# A minibinder against protoporphyrinogen oxidase

The target was protoporphyrinogen oxidase from Candidatus Methanoplasma termitum, possibly a single domain of it. The site lay across a helix, an acidic loop leading into it and a neighbouring strand.

Target sequence: MGNKMPAKAVIYTSRLGKTRKIAKYIAKELHADEFDLKKQSVIDLSKYDHIVLGTGICAGKPYGALVSFLNENRNQLINKKESLFISCMYDDMKGVNQLERVSSELKIRDAFFFHGKGEKNDAGMEVSVDEFIKEMLKR

Starting binder, 78 residues: GASPEEAEEIEAAAAEVFGQLEALLAALPEGPMALKVRMALRLLRRHRRPGPSARSKRRVIRQMRELVREVVRFLRAQ

In silico complex, binder last:
């Protein structure tokens, strides 16, 4: 059955660049195609088995481009693995509560958050992002 | 800064609440509470690493103890 990796896409929306930086790092490490929803709202999902979604948070809400993308592609996504990461400023249970609300709203249970205040790896990326990548490689 | 004794005390408290949340997660039905506990366990694991300050670790431990009580109340209401 071999060593064939599931084909992955990282699809994200970013307002201030933080989510974009994280998404590009994740896509590189997962060998995934990356899609910025500010540049491209229509994506051929047929070739991907695993969709990794990323968003920042404004007023406790994910960015509307991501919500629209999910609504418009619901039928294509039914048979695909979905994972979510968010960028938020909280490094405690406020972040967990925010992630739970967004996860419930978007109906994506495989969800993580990054706050940017944690220990950094040699690439200047929060170590928790490497932990997320390890989990995504198991999907 | 934290003394070695303080760091050991904090880690013991973190380990205790981590174990409590793991046990509660095993009893939880799938749903928003189970998801919240899983996310909280990931947060606590991150805070047990060397980087976070003693103050930050204590804050998160206190929040996790509050979550334990919340989960117990949720399970009793089932």
């Amino acid at each position: 059955m071999g060593n064939k990796m599931p084909a992955k896409a990282v699809i994200y929306t970013s307002r201030l660049g933080k989510t974009r930086k994280i998404a590009k790092y994740i896509a590189k490490e997962l060998h995934a195609d990356e899609f910025d929803l500010k540049k491209q709202s229509v994506i051929d999902l047929s070739k991907y088995d695993h969709i990794v979604l990323g968003t920042g948070i404004c007023a406790g809400k994910p960015y509307g481009a991501l919500v629209s993308f999910l609504n418009e592609n619901r039928n294509q996504l039914i048979n695909k693995k979905e994972s979510l990461f968010i960028s938020c400023m909280y490094d405690d249970m406020k972040g967990v509560n925010q992630l739970e609300r967004v996860s419930s709203e978007l109906k994506i249970r495989d969800a993580f958050f990054f706050h940017g205040k944690g220990e950094k790896n040699d690439a200047g990326m929060e170590v928790s992002v490497d932990e997320f990548i390890k989990e995504m490689l198991k999907r | 800064g934290a003394s070695p004794e303080e760091a050991e005390e904090i880690e013991a408290a973190a380990a205790e609440v981590f174990g409590q949340l793991e046990a509660l997660l095993a009893a939880l039905p799938e749903g928003p509470m189970a998801l919240k506990v899983r996310m909280a366990l990931r947060l606590l694991r991150r805070h047990r690493r060397p980087g976070p300050s003693a103050r930050s670790k204590r804050r998160v431990i206190r929040q996790m103890r509050e979550l334990v009580r919340e989960v117990v109340r949720f399970l009793r209401a089932q």

Helices 2 and 3 of the binder faced the target's acidic D91 and D92 and its hydrophobic M93, V96, L99 and F112. Every structure and effect described here was computed, and none was measured. Each step mutated the best design so far, called the parent.

## Around the target's D91–M93 stretch

The first step, L43→K/S56→T, was flagged for a large predicted loss of affinity. The binder's L43, on helix 2, had rested against the target's D92, M93 and V96, while S56 on helix 3 only grazed D91. The variant could not be placed reliably on the target. Putting a charge against M93 and V96 may have been costly, but the two mutations were not separated.

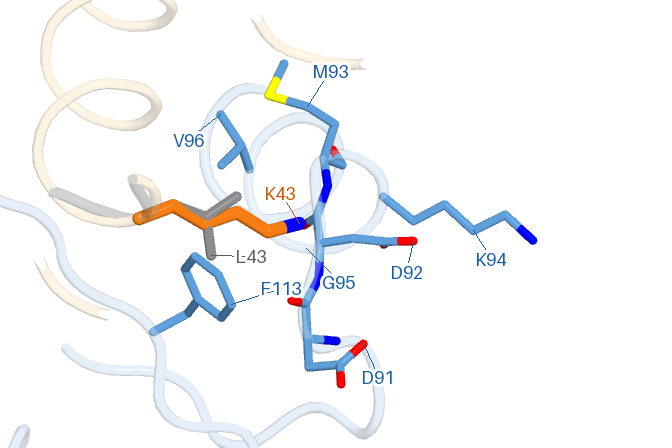
L43→K overlaid on the parent's pose near the target's D92, M93 and V96, with the old side chain gray, the new one orange and target residues blue. Each close-up shows one of several predicted models, with close polar atoms joined by dashes; a bond that most other predictions lack is treated as absent in the text.

Given Q63→M, the variant was expected to bind far less well than the parent. On helix 3, Q63 had hydrogen-bonded to the target's D92 and the backbone of M93. Methionine has a similar length but no amide to make those bonds, which probably explains why no dependable binding arrangement emerged.

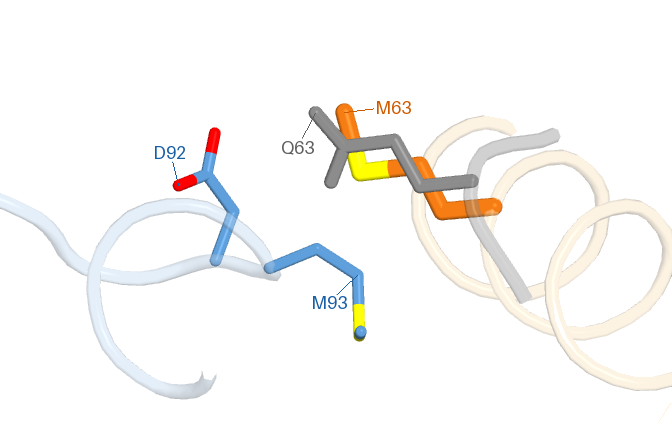
Q63→M beside the target's D92 and M93.

The predicted consequence of R46→Q was a large gain in binding. On helix 2, arginine had leaned against the target's S128, whereas glutamine hydrogen-bonded to H115. The binder's L43 and H47 now lay against D91 and its K36 against E100, although L43 left M93. The shorter, neutral side chain seemed to let the helix seat better. This variant became the parent.

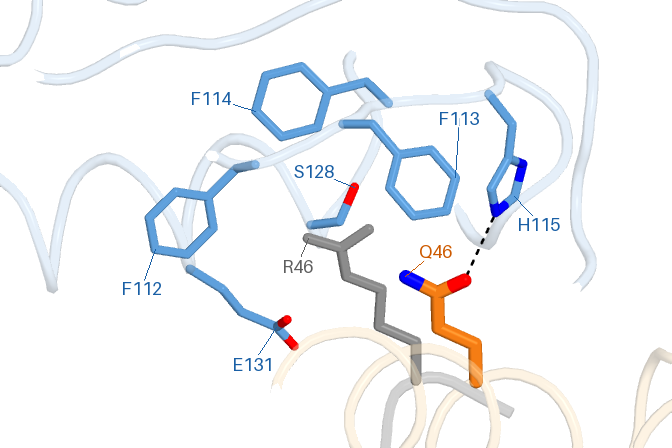
R46→Q with the target's F112, H115, S128 and E131.

The L67→Y variant looked, in prediction, neither better nor worse than the parent. Both side chains at this helix 3 position touched the target's M93, and the contacts gained elsewhere apparently offset those lost. The leucine stayed.

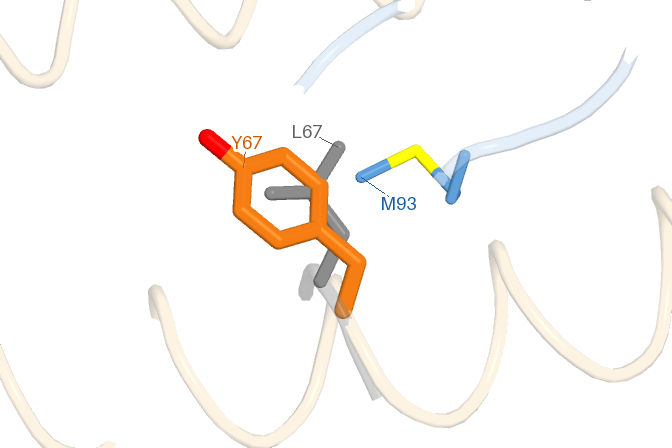
L67→Y next to the target's M93.

Once L67→I was introduced, the modelled binding became much weaker. Isoleucine still reached the target's M93, but the binder's K36 lost E100, and R42 lost its salt bridge to E131 and hydrogen bond to the S128 backbone. The local contact did not explain this. Unlike leucine and tyrosine, isoleucine branches close to the backbone, which may have disturbed the binder's helices.

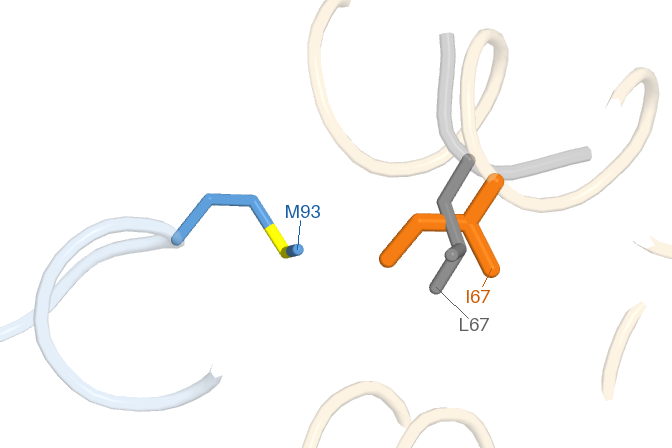
L67→I next to the target's M93.

## Facing the target's V96, L99 and M93

When K36→M was put into helix 2, predicted affinity held, and the parent was kept. Methionine preserved the lysine's contacts with the target's V96 and E100 but gave up its hydrogen bond to N97. The long side chain thus seemed more useful than its positive tip.

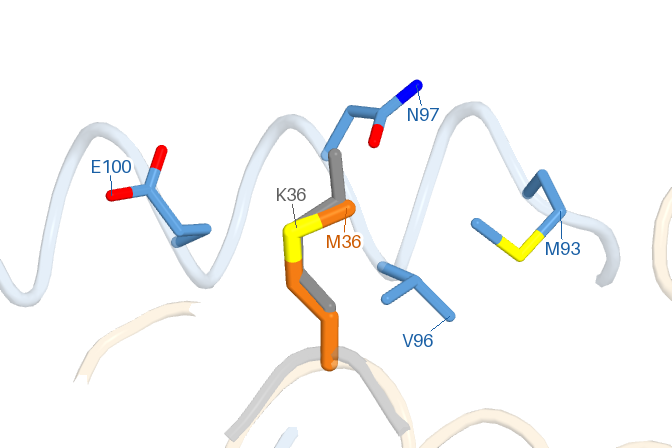
K36→M among the target's V96, N97 and E100.

L35→F/R42→G, both on helix 2, was flagged for a predicted drop in affinity. Position 35 traded the target's A111 for L99, E100 and S103. Glycine retained none of R42's contacts with F112, S128 and E131, and the binder's P32 and K36 slipped off E100. Removing the arginine was a plausible cause, though phenylalanine could also have shifted the helix.

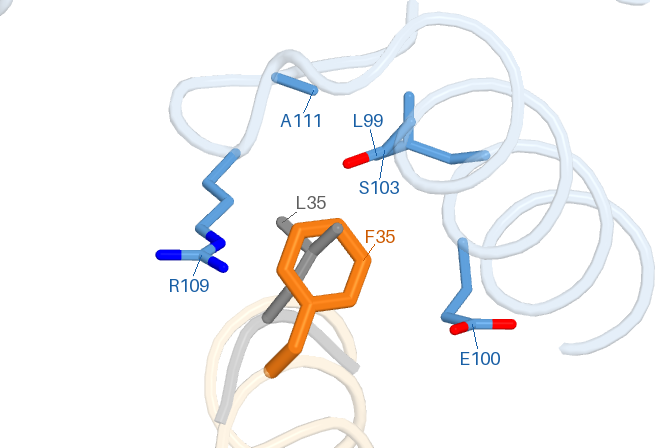
L35→F with the target's L99, E100, S103 and A111.

With V60→L, the variant was expected to match the parent. On helix 3, valine had only brushed the target's D91 and D92, and leucine reached far enough to rest on D92. Extra hydrocarbon against an acidic residue apparently offered little, and it was not carried forward.

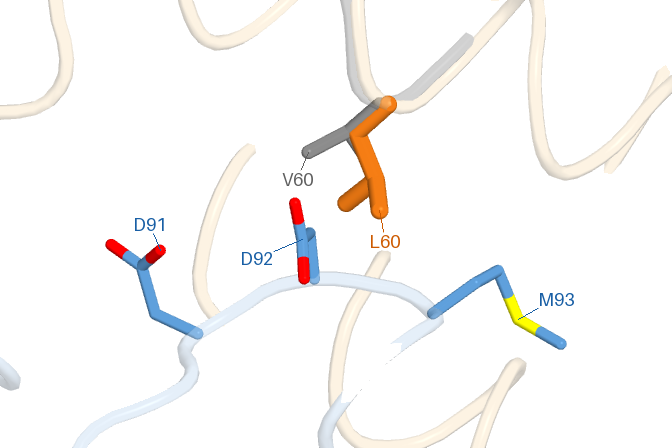
V60→L near the target's D91, D92 and M93.

For M39→A/M64→L, the computed consequence was a gain in binding. On helix 2, M39 had spanned the target's V96, L99 and F112, while alanine touched only V96. On helix 3, L64 kept the methionine's contact with M93. The binder's L35 moved from A111 onto L99, E100 and R109, and hydrogen bonds to N97 and the S128 backbone disappeared. Less bulk may have allowed a closer fit, but neither mutation could be credited alone. Both entered the new parent.

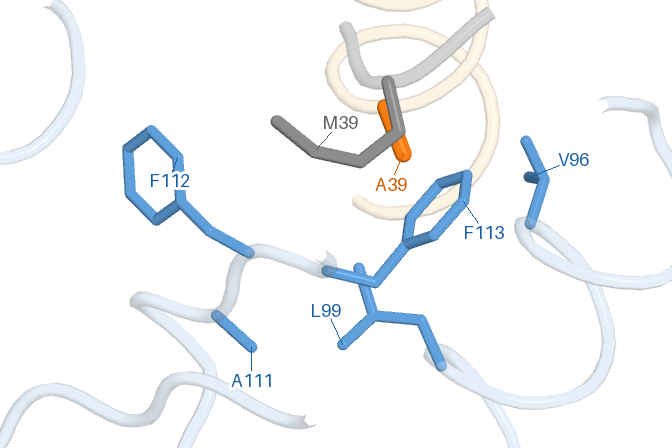
M39→A facing the target's V96, L99 and F112.

## Along the binder's helix 2

The E30→W/L43→H variant looked like a far worse binder than the parent in prediction, with no trustworthy placement on the target. E30, in a loop, had made no lasting contact, whereas L43 had lain against the target's D91 and D92. That made the polar ring at 43 the likelier culprit, without clearing the tryptophan.

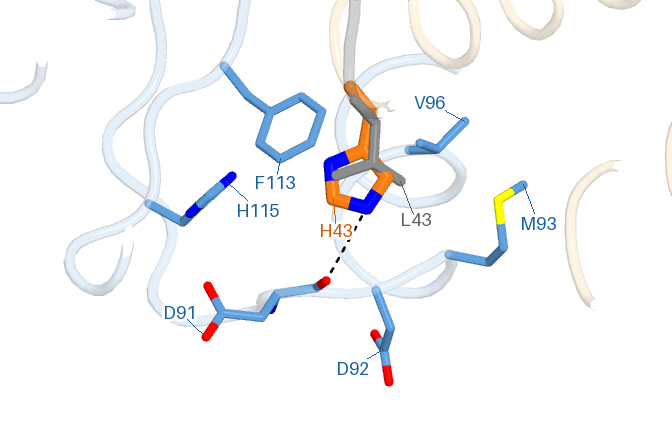
L43→H near the target's D91, D92 and M93.

Once L35→D/R42→M was introduced, the binder was predicted to bind more weakly. Aspartate formed a salt bridge with the target's R109 but abandoned L99 and E100. Methionine kept F112 but lost the arginine's hydrogen bond to the A111 backbone. Further salt bridges appeared, from the binder's E30 to R109 and K36 to E100, yet seemingly did not repay the lost packing and hydrogen bond.

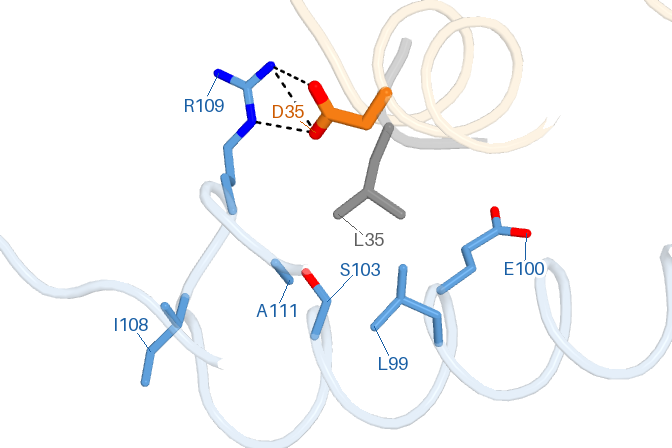
L35→D with the target's L99, E100 and R109.

With L35→G/K36→E in the binder, predicted affinity fell steeply and the complex lost any well-defined arrangement. Glycine removed the side chain that had covered the target's L99, E100 and R109. Glutamate put a negative charge where K36 had met V96 and E100. Either could have been responsible.

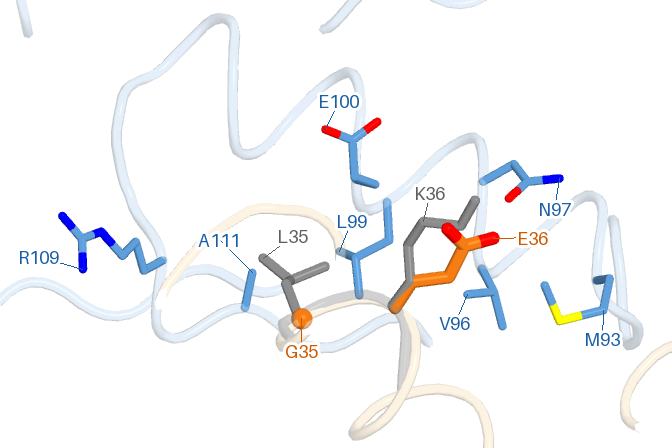
L35→G/K36→E overlaid on the parent's pose near the target's V96, L99, E100 and R109.

K36→R/Q46→Y was flagged as making no predicted difference to affinity. Arginine kept the target's V96 and E100 and added a hydrogen bond to N97. Tyrosine replaced glutamine's hydrogen bond to H115 with packing against H115 and E119, and bonded to the E119 backbone. The pair seemed to fit without adding anything, so the parent stood.

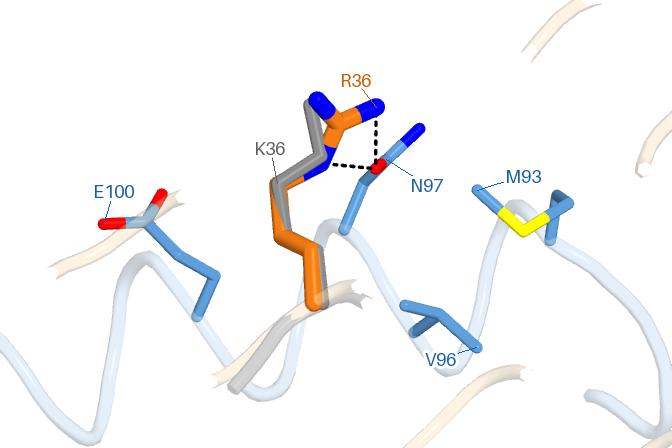
K36→R among the target's V96, N97 and E100.

Given A40→W, the variant was expected to fall well short of the parent. Alanine had scarcely reached the target's M93 and V96, and tryptophan pressed against both as well as D92. However, the binder's Q63 lost its hold on D92, and R42 its bond to the A111 backbone. The large ring probably wedged those partners apart.

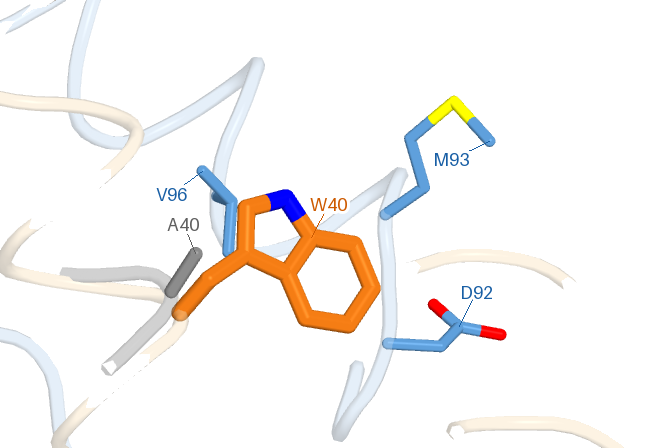
A40→W against the target's D92, M93 and V96.

The modelled consequence of L35→K/R59→H was a large loss of binding. Lysine left the target's L99 and E100 and sat near the like charge of R109. On helix 3, histidine hydrogen-bonded to D92 but gave up R59's salt bridges to D91 and D92. Both mutations worsened the charge match, so either or both may have mattered.

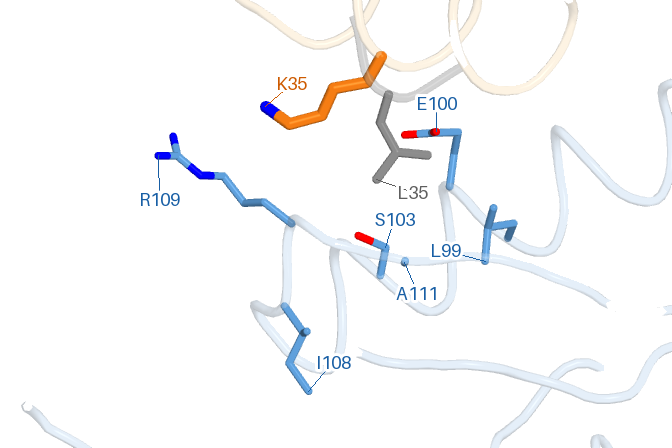
L35→K with the target's L99, E100 and R109.

The K36→E variant looked far weaker than the parent in prediction, and found no reliable position on the target. Lysine had lain along the target's V96 and E100. Since methionine had been tolerated here, as had arginine in a pair, repulsion from E100 was a likelier cause than the missing positive charge. This mutation alone could account for the earlier L35→G/K36→E result.

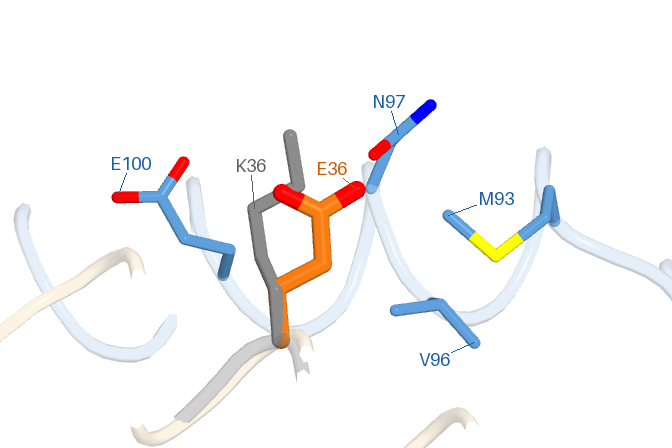
K36→E overlaid on the parent's pose near the target's V96, N97 and E100.

Once P32→S/L43→F was introduced, computed binding became much weaker. Serine kept the proline's contact with the target's E100 and added a hydrogen bond. Phenylalanine extended beyond D91 and D92 to F113 and H115, while the binder's Q46 switched its hydrogen bond from H115 to E131. The ring may have crowded out Q46, although the loss of proline could also have contributed.

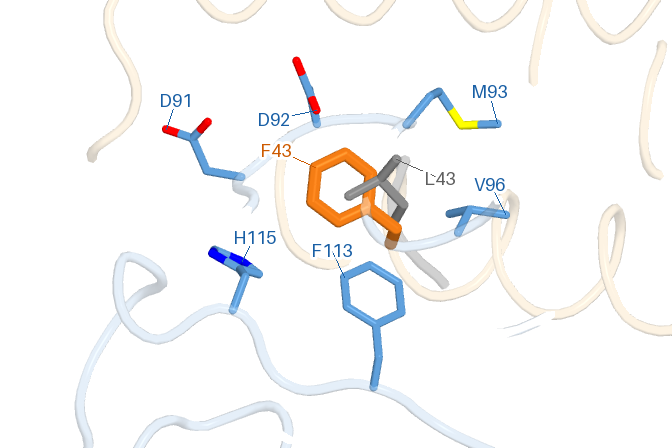
L43→F with the target's D91, D92, F113 and H115.

## The flank near the target's E119 and F112

When R49→A was put into the loop after helix 2, predicted affinity was about unchanged, and the parent was retained. Arginine had formed a salt bridge with the target's E119, which alanine hardly reached. Salt bridges exposed to water often contribute little, and this may have been such a case.

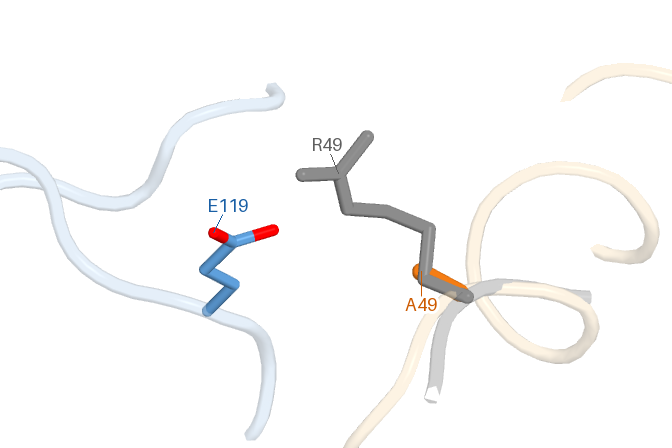
R49→A near the target's E119.

R42→E was flagged for a predicted loss of affinity. Arginine had rested on the target's F112 and hydrogen-bonded to the A111 backbone, whereas glutamate merely skimmed S128. Like glycine and methionine before it, glutamate has no side-chain hydrogen bond donor, which suggested that arginine's polar tip mattered here.

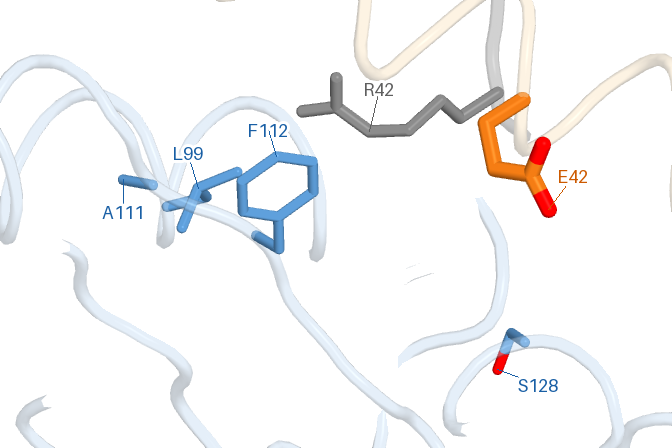
R42→E with the target's A111, F112 and S128.

## The assembled complex

The best design overall carried M39→A/R46→Q/M64→L. It was predicted to bind far better than the starting binder, with a confidently modelled interface.

Final binder: GASPEEAEEIEAAAAEVFGQLEALLAALPEGPMALKVRAALRLLRQHRRPGPSARSKRRVIRQLRELVREVVRFLRAQ

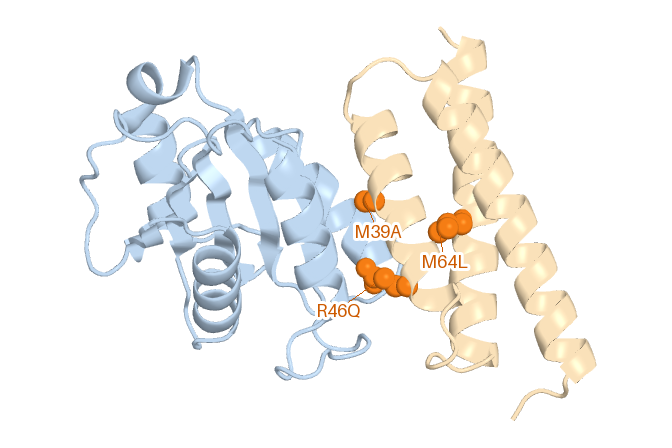
The whole final complex, with the target pale blue, the binder pale orange and side chains that differ from the start as orange spheres.

## What this target wants from a binder

At the target's acidic loop, the predictions favored glutamine at binder position 63, bonding to D92 and the M93 backbone. They also favored keeping R59 and L43 against D91 and D92, though these were only replaced in paired mutations. The target's M93 suited leucine at 64 and leucine or tyrosine at 67.

Along the target's helix, the predictions favored leucine at 35 and alanine at 39, both judged only in pairs, plus a small residue at 40 and a long, neutral or positive one at 36. On the strand side, they favored arginine at 42 and glutamine over arginine at 46, reaching H115. Positions 49 and 60 tolerated the mutations tried.

The changes to avoid were a negative charge at 36 or 42, a bulky ring at 40, isoleucine at 67 and loss of the amide at 63. Added contacts did not by themselves improve predicted binding, especially when they displaced existing hydrogen bonds or packing.